Engineer: The target is UPF0386 protein Bind_1628 from Beijerinckia indica subsp. indica: MNISRSEQRVLHVLAQGGYVRHQRADNGRILDVLCFTRDGHVLADCTLEVFVKLRRKRLIESKASSPYRISDKGRRSVRAQLDNR

The starting antibody Fv, numbered sequentially along each chain, is: VH: QVQLVQSGAEVKKPGASVKVSCKASGYTSSFYLDHWVRQAPGQGLEWMGYILVDADFTNYHQNFKDRVTMTRDTSISTAYMELSRLRSDDTAVYYCARLNVGPSKPSRYSPWGQGTTVTVSS VL: DIVMSQSPSSLSASVGDRVTITCKSSQSLRAYFSDKNLLAWYQQKPGKSPKLLIYWASNLQSGVPDRFSGSGSGTDFTLTISSLQPEDFATYYCQQYKFGFTFGQGTKLEIK

Computed backbone of the complex, before any changes:
Amino acid sequence: MNISRSEQRVLHVLAQGGYVRHQRADNGRILDVLCFTRDGHVLADCTLEVFVKLRRKRLIESKASSPYRISDKGRRSVRAQLDNR
Amino acid sequence: QVQLVQSGAEVKKPGASVKVSCKASGYTSSFYLDHWVRQAPGQGLEWMGYILVDADFTNYHQNFKDRVTMTRDTSISTAYMELSRLRSDDTAVYYCARLNVGPSKPSRYSPWGQGTTVTVSS
Amino acid sequence: DIVMSQSPSSLSASVGDRVTITCKSSQSLRAYFSDKNLLAWYQQKPGKSPKLLIYWASNLQSGVPDRFSGSGSGTDFTLTISSLQPEDFATYYCQQYKFGFTFGQGTKLEIK
């Protein structure tokens, strides 16, 4: 599985207890996302493109319409990386 | 463009609460944060916290978290900041600001309200 | 909190002068996901709300005159006004937005 550096950096934030909130249009399409640290600080450069790829790869998940968090598969992918460079 | 209009000046006694409003007008098209920043006379800018417009999610600076409440009413496009147990050193101008620091376009317009003067005196 | 230190605290200059204000952060302001530095510059005139001049350390906000410029990276940043105008009399603040939001203490620019 290929995981880009941008995707890896987002996964590392989520592995530390971060999460991703999303905004939907009336038709259900996701319009935008905000990535948060565990302490609630917004990370200004987390893109919708990265979010969509992580969700498609099932590296992040949402339970009961909650914000997205790292999945078990995502945690294993972060641990498999030797570094975040 | 989006304009932020704040409620008028307030004079309060120590121990009271104040609730400042910030009404947005004009088109608003995306996911944003409404920030509250205060400025004591002759002093610099002090960040108090934010509210996320679509989720009622808040993040308060630790210096205010036990006295501040930030809310919003989306039906009238208005955000509120309430500060309780006021002291004389809470005398300041209180600003709301819509800072679009989200992942899409940081170059988006980032308006500030005109400020609300709150005076706390005996 | 990331601490922001501005220098000088105040400064007097004449119309036409080149003015430089510096800002230091206690931690690197380089973004998590890019090479951008998460540092903004604001102008505030007496009795008015702050106005955004520069974001990402060096990007000029729309509608801001090109005599304003920003530079620097990591922990050291500079705002420059290349040819001071009478309307540039104000207080200037740097602000980090990498982790929370904190402002420098301000630099008051007075026109001689």

Analyst: Every structure and binding effect discussed here comes from computed predictions, not from measurements.

Engineer: What does heavy P103N do in CDR-H3?

Analyst: It is predicted to be tolerated, with no gain, so the starting design stays. Proline only grazes the target around D32 and A44, and asparagine sits just as loosely beside target A44, D45 and T47.

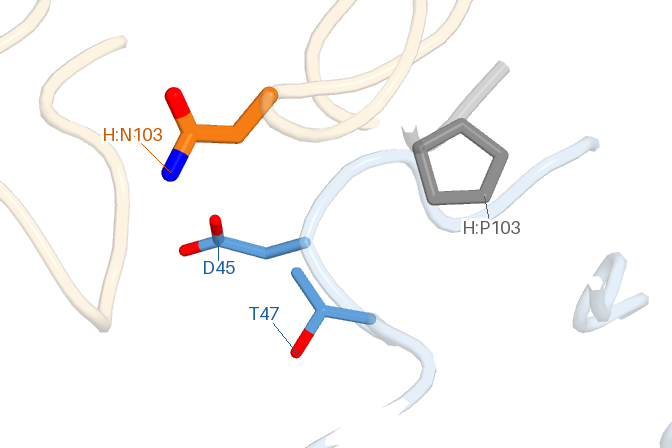
Heavy P103N is shown near target D45 and T47, with the old side chain gray, the new one orange and target residues blue. These views use one predicted model apiece and draw its polar contacts as dashes; the text follows the consensus of the predictions, so the two can differ.

Engineer: And heavy V101Q/P103G?

Analyst: The modelled interface improves, making this the best design so far. Heavy G103 forms a backbone-to-backbone hydrogen bond with target A44, while heavy 101 shifts its light contact from target V42 and A44 to L34. Glycine may free the loop to approach, but neither mutation is isolated.

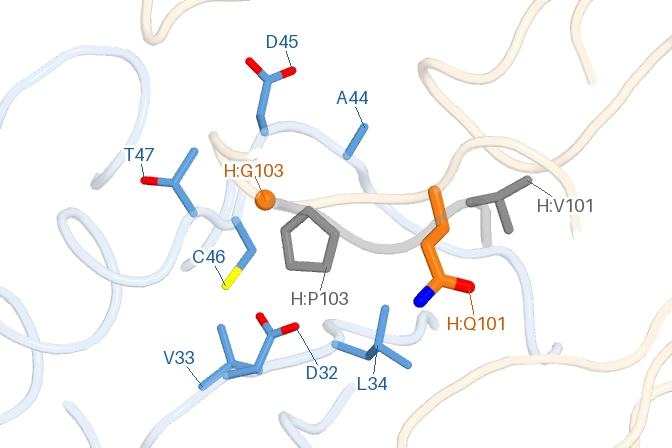
Heavy V101Q/P103G appears with target D32 to L34 and A44 to T47.

Engineer: Building on that, what about heavy P106I/S110D?

Analyst: Predicted binding is weaker, and the pair is dropped. Neither CDR-H3 position holds a stable target contact before or after. Heavy F57 loses its packing against target Y19 and R21, but any link to the mutations would be indirect.

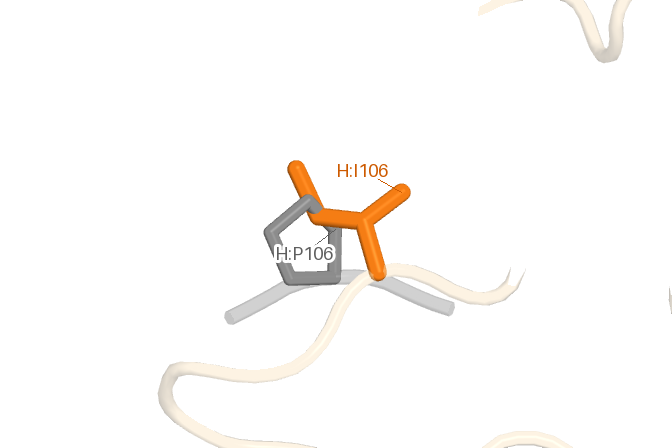
Heavy P106I is shown, with no target residue close enough to draw.

Engineer: How does light A31N/F101I fare?

Analyst: It is inferior by the score. The CDR-L1 asparagine only brushes target A44 and D45, adding little over alanine. In CDR-L3, isoleucine gives up the phenylalanine's hydrophobic contact with target V42, a possible cause.

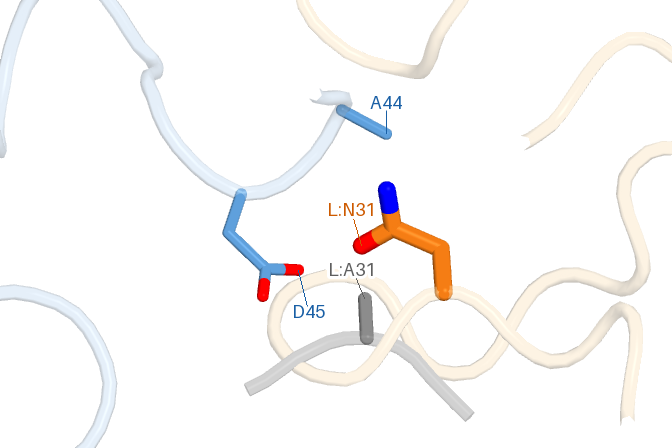
Light A31N sits beside target A44 and D45.

Engineer: What about heavy Q101F with light Y32A?

Analyst: The modelled interface deteriorates sharply, and the binder cannot be placed reliably. Alanine removes a ring that rests against target R9 and D45, while phenylalanine adds bulk where glutamine skims target L34. Without a dependable structure, the cause stays open.

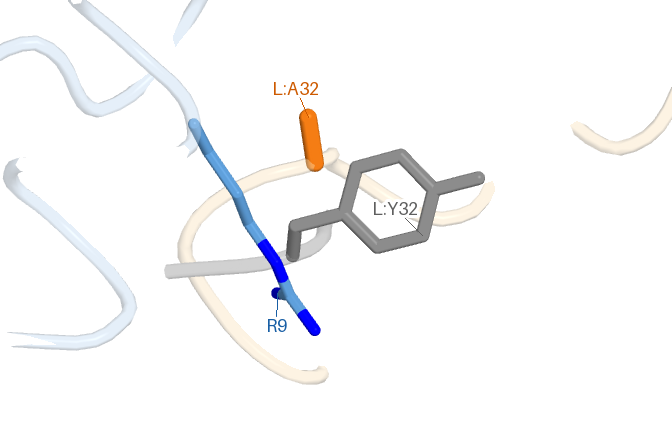
Light Y32A is drawn with target R9.

Engineer: And light A31G alone?

Analyst: Predicted binding is much stronger, and this becomes the best design so far. Both residues merely graze target D45, so direct contact does not explain it. Glycine may let CDR-L1 settle differently. Elsewhere, heavy Y50 gains a hydrogen bond to the backbone of target V42, and heavy L33 packs against that valine, although heavy G103 loses its bond to target A44.

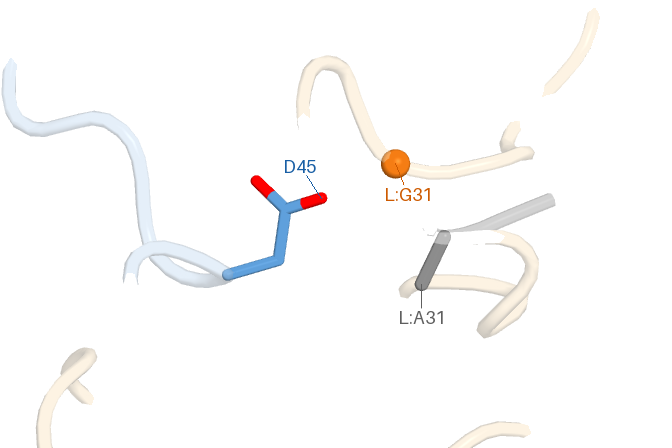
Light A31G lies next to target D45.

Engineer: What happens with heavy Y50H plus light S34R?

Analyst: The pair is predicted to be severely damaging. In CDR-H2, tyrosine covers target F36 and V42 and hydrogen-bonds to the backbone of G40 and V42, whereas the smaller histidine hardly reaches them. Light R34 forms a salt bridge with target E49 but gives up serine's hydrogen bonds to target D45. Either loss could matter.

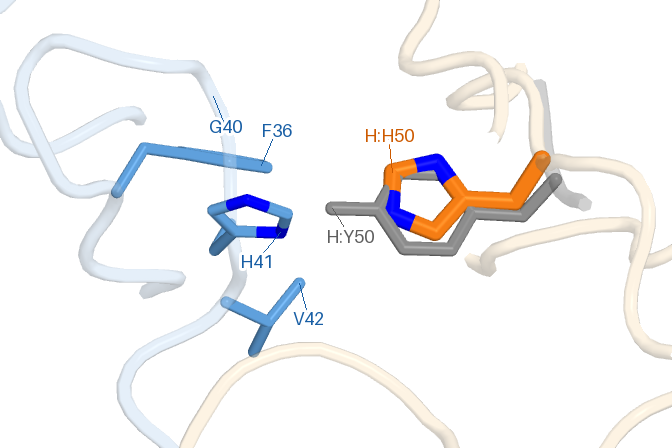
Heavy Y50H faces target F36, G40, H41 and V42.

Engineer: How about heavy S104Y with light F99H?

Analyst: That is computed to be unfavorable. Heavy 104 trades a backbone hydrogen bond to target D32 and contact with L48 for packing against T47. Light H99 keeps the contact with target H41 and adds a hydrogen bond. Their separate effects are unknown.

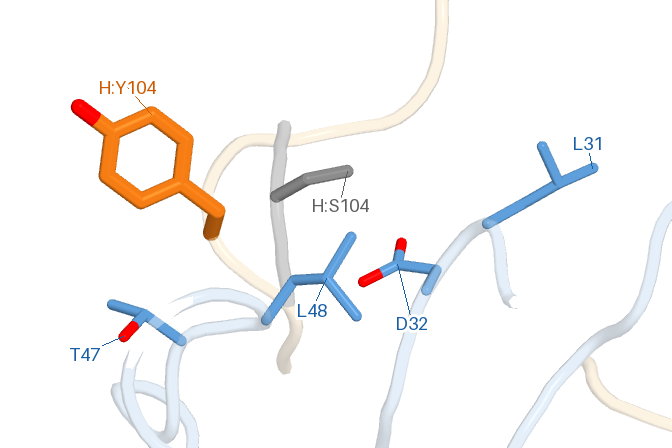
Heavy S104Y appears among target L31, D32, T47 and L48.

Engineer: And heavy F57V with light Y32L?

Analyst: The modelled interface deteriorates. Valine loses the ring's packing against target Y19, F36 and G40. Leucine keeps the backbone bond to target D45 and leans on R9, while neighboring light F33 loses its contacts with target S6 and R9. This design cannot apportion the blame.

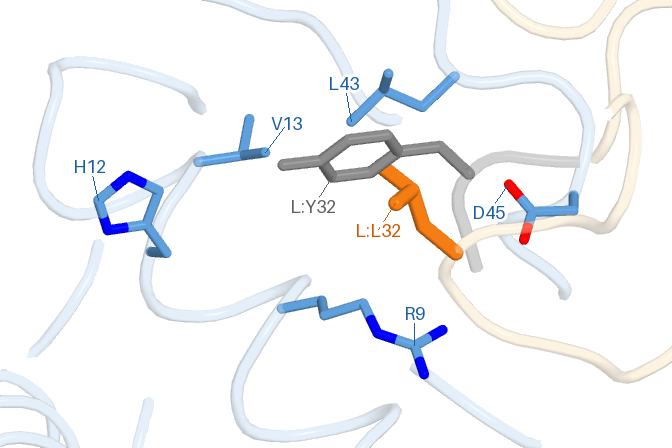
Light Y32L is shown with target R9, H12, V13, L43 and D45.

Engineer: What does heavy Q101Y with light F101M give?

Analyst: It is about equal by the score and is not kept. Heavy 101 moves from target L34 onto V42 and A44, while light 101 lets go of target V42. One ring may be compensating for the other.

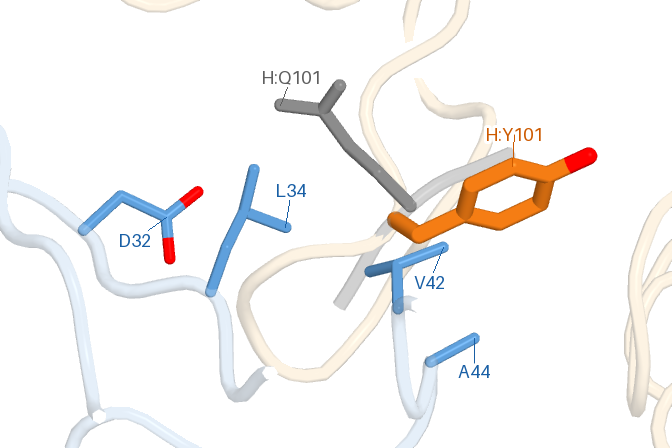
Heavy Q101Y is drawn near target D32, L34, V42 and A44.

Engineer: What about heavy G102I with light G31N?

Analyst: Predicted binding is weaker. Where the glycines make only glancing contact, isoleucine presses against target A44 and asparagine hydrogen-bonds to target D45 and the A44 backbone. However, the binder shifts, and heavy Y50 loses its bond to target V42. The added side chains may compromise the wider fit.

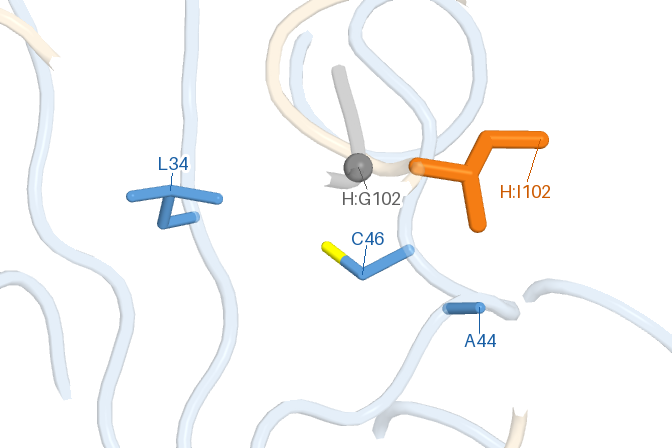
Heavy G102I sits by target L34, A44 and C46.

Engineer: And heavy G103T?

Analyst: Predicted binding is essentially unchanged, so glycine stays. Threonine likewise only skims target D32 and V33. Heavy G102 gains a backbone bond to target D45 as heavy S104 loses one to target D32, perhaps an even exchange.

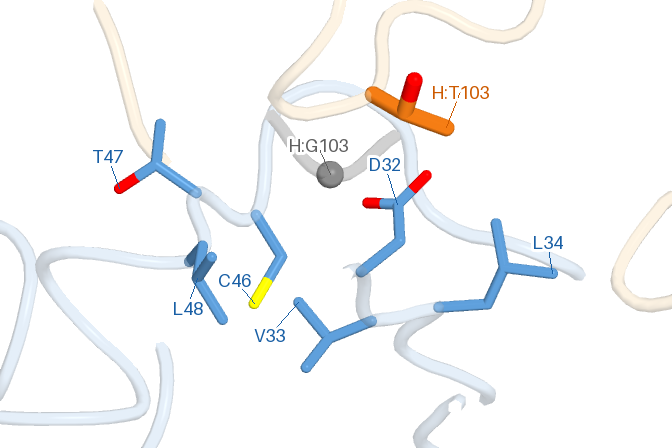
Heavy G103T appears with target D32 to L34 and C46 to L48.

Engineer: How does heavy F57Y with light G31K do?

Analyst: It is far inferior by the score. Tyrosine keeps contact with target Y19 and hydrogen-bonds to R21, but leaves F36 and G40. Lysine lies near target D45 without forming a salt bridge. Losing glycine may contribute, given the predicted benefit of light A31G, but the tyrosine cannot be cleared.

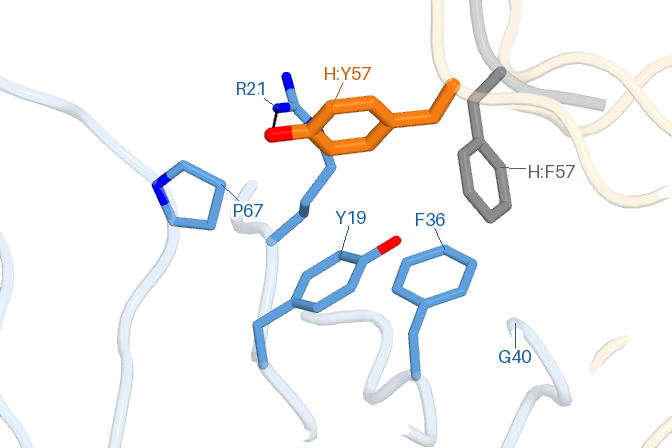
Heavy F57Y is shown among target Y19, R21, F36, G40 and P67.

Engineer: What about heavy A55E in CDR-H2?

Analyst: It is computed to be unfavorable, even though glutamate turns a faint contact with target R21 into a salt bridge. Heavy Y50 loses its bond to target V42, and heavy L33 leaves target F36. The charge pair may not repay those losses and the cost of shedding water.

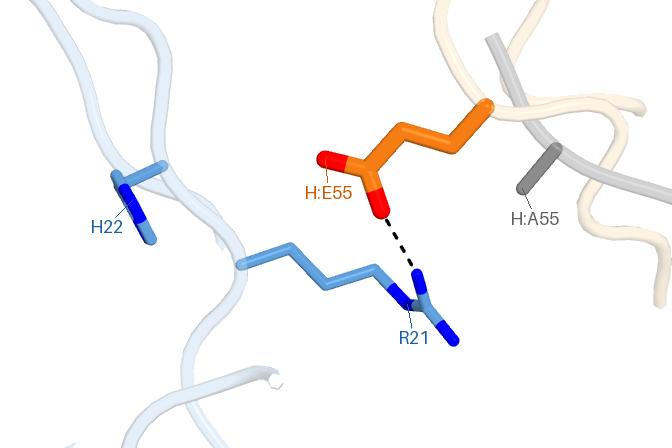
Heavy A55E lies beside target R21 and H22.

Engineer: And heavy G102R/S104G?

Analyst: This is predicted to be advantageous and becomes the best design so far. Heavy 102 goes from brushing target L34 and A44 to a salt bridge with the acidic D32. Heavy 104 switches its backbone bond from target D32 to A44. Glycine may make room for arginine, though neither earns the credit alone.

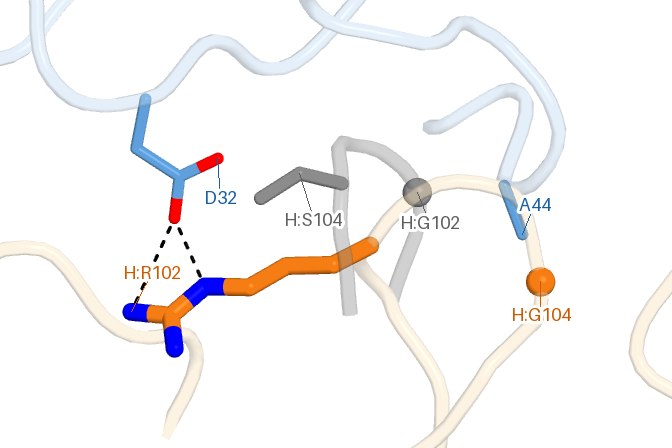
Heavy G102R/S104G is drawn with target D32 and A44.

Engineer: On that background, what does heavy F57V do alone?

Analyst: It is predicted to be tolerated, without benefit, so phenylalanine stays. Valine exchanges contacts with target Y19, F36 and G40 for packing against R21, suggesting that the ring is dispensable here.

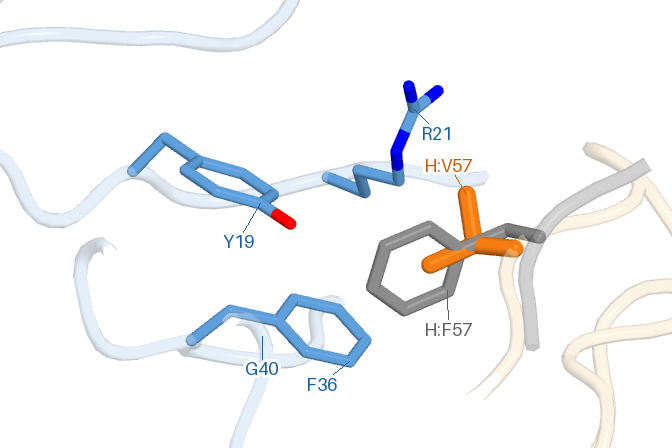
Heavy F57V appears near target Y19, R21, F36 and G40.

Engineer: And light Y32L alone?

Analyst: The modelled interface deteriorates. Leucine keeps the backbone bond to target D45, adds one to R9 and contacts L43, but loses tyrosine's packing against V13. Heavy Y50 also disengages from target V42. This suggests that leucine is the liability in its earlier pairing with heavy F57V, although the backgrounds differ.

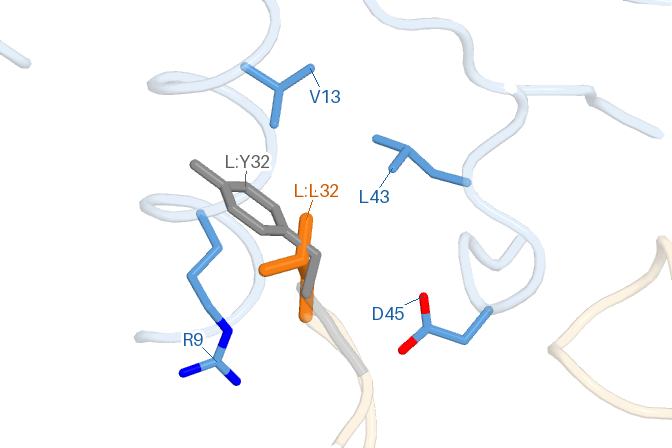
Light Y32L sits among target R9, V13, L43 and D45.

Engineer: Which design is best overall?

Analyst: The one carrying heavy V101Q/G102R/P103G/S104G and light A31G. Its predicted binding is much stronger than the starting design's, and its interface is modelled with confidence: VH: QVQLVQSGAEVKKPGASVKVSCKASGYTSSFYLDHWVRQAPGQGLEWMGYILVDADFTNYHQNFKDRVTMTRDTSISTAYMELSRLRSDDTAVYYCARLNQRGGKPSRYSPWGQGTTVTVSS VL: DIVMSQSPSSLSASVGDRVTITCKSSQSLRGYFSDKNLLAWYQQKPGKSPKLLIYWASNLQSGVPDRFSGSGSGTDFTLTISSLQPEDFATYYCQQYKFGFTFGQGTKLEIK

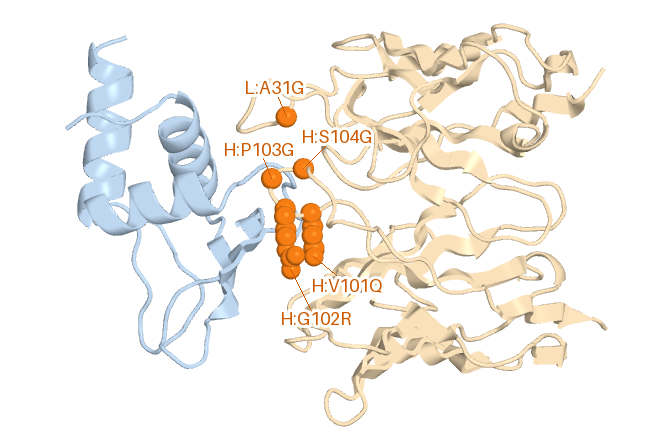
The whole complex shows the target in pale blue, the binder in pale orange and the mutated side chains as orange spheres.

Engineer: So what does this target want from a binder?

Analyst: The predictions favor aromatic packing supported by hydrogen bonds. Heavy F31 covers the target strands at R21 to Q23 and D32 to L34, while light F33 lies against target R9, V10, V13 and L43, though neither is tested by mutation. Heavy Y50, heavy L33 and light F101 surround target V42, with the tyrosine also bonding to the target backbone. Light F99 meets target H41, the small polar light S34 bonds to target D45, and tyrosine is preferred to leucine at light 32.

They also favor glycine at light 31, the clearest single gain. In CDR-H3 they favor two pairs: heavy Q101 with G103, and heavy G104 with an R102 that reaches target D32. Heavy 57 and 103 accept some variation.

The predictions argue against larger residues at light 31 and against combinations that disturb the hydrogen bonds to target V42 and D45. A new salt bridge or hydrogen bond is no guarantee of stronger predicted binding if the surrounding contacts give way.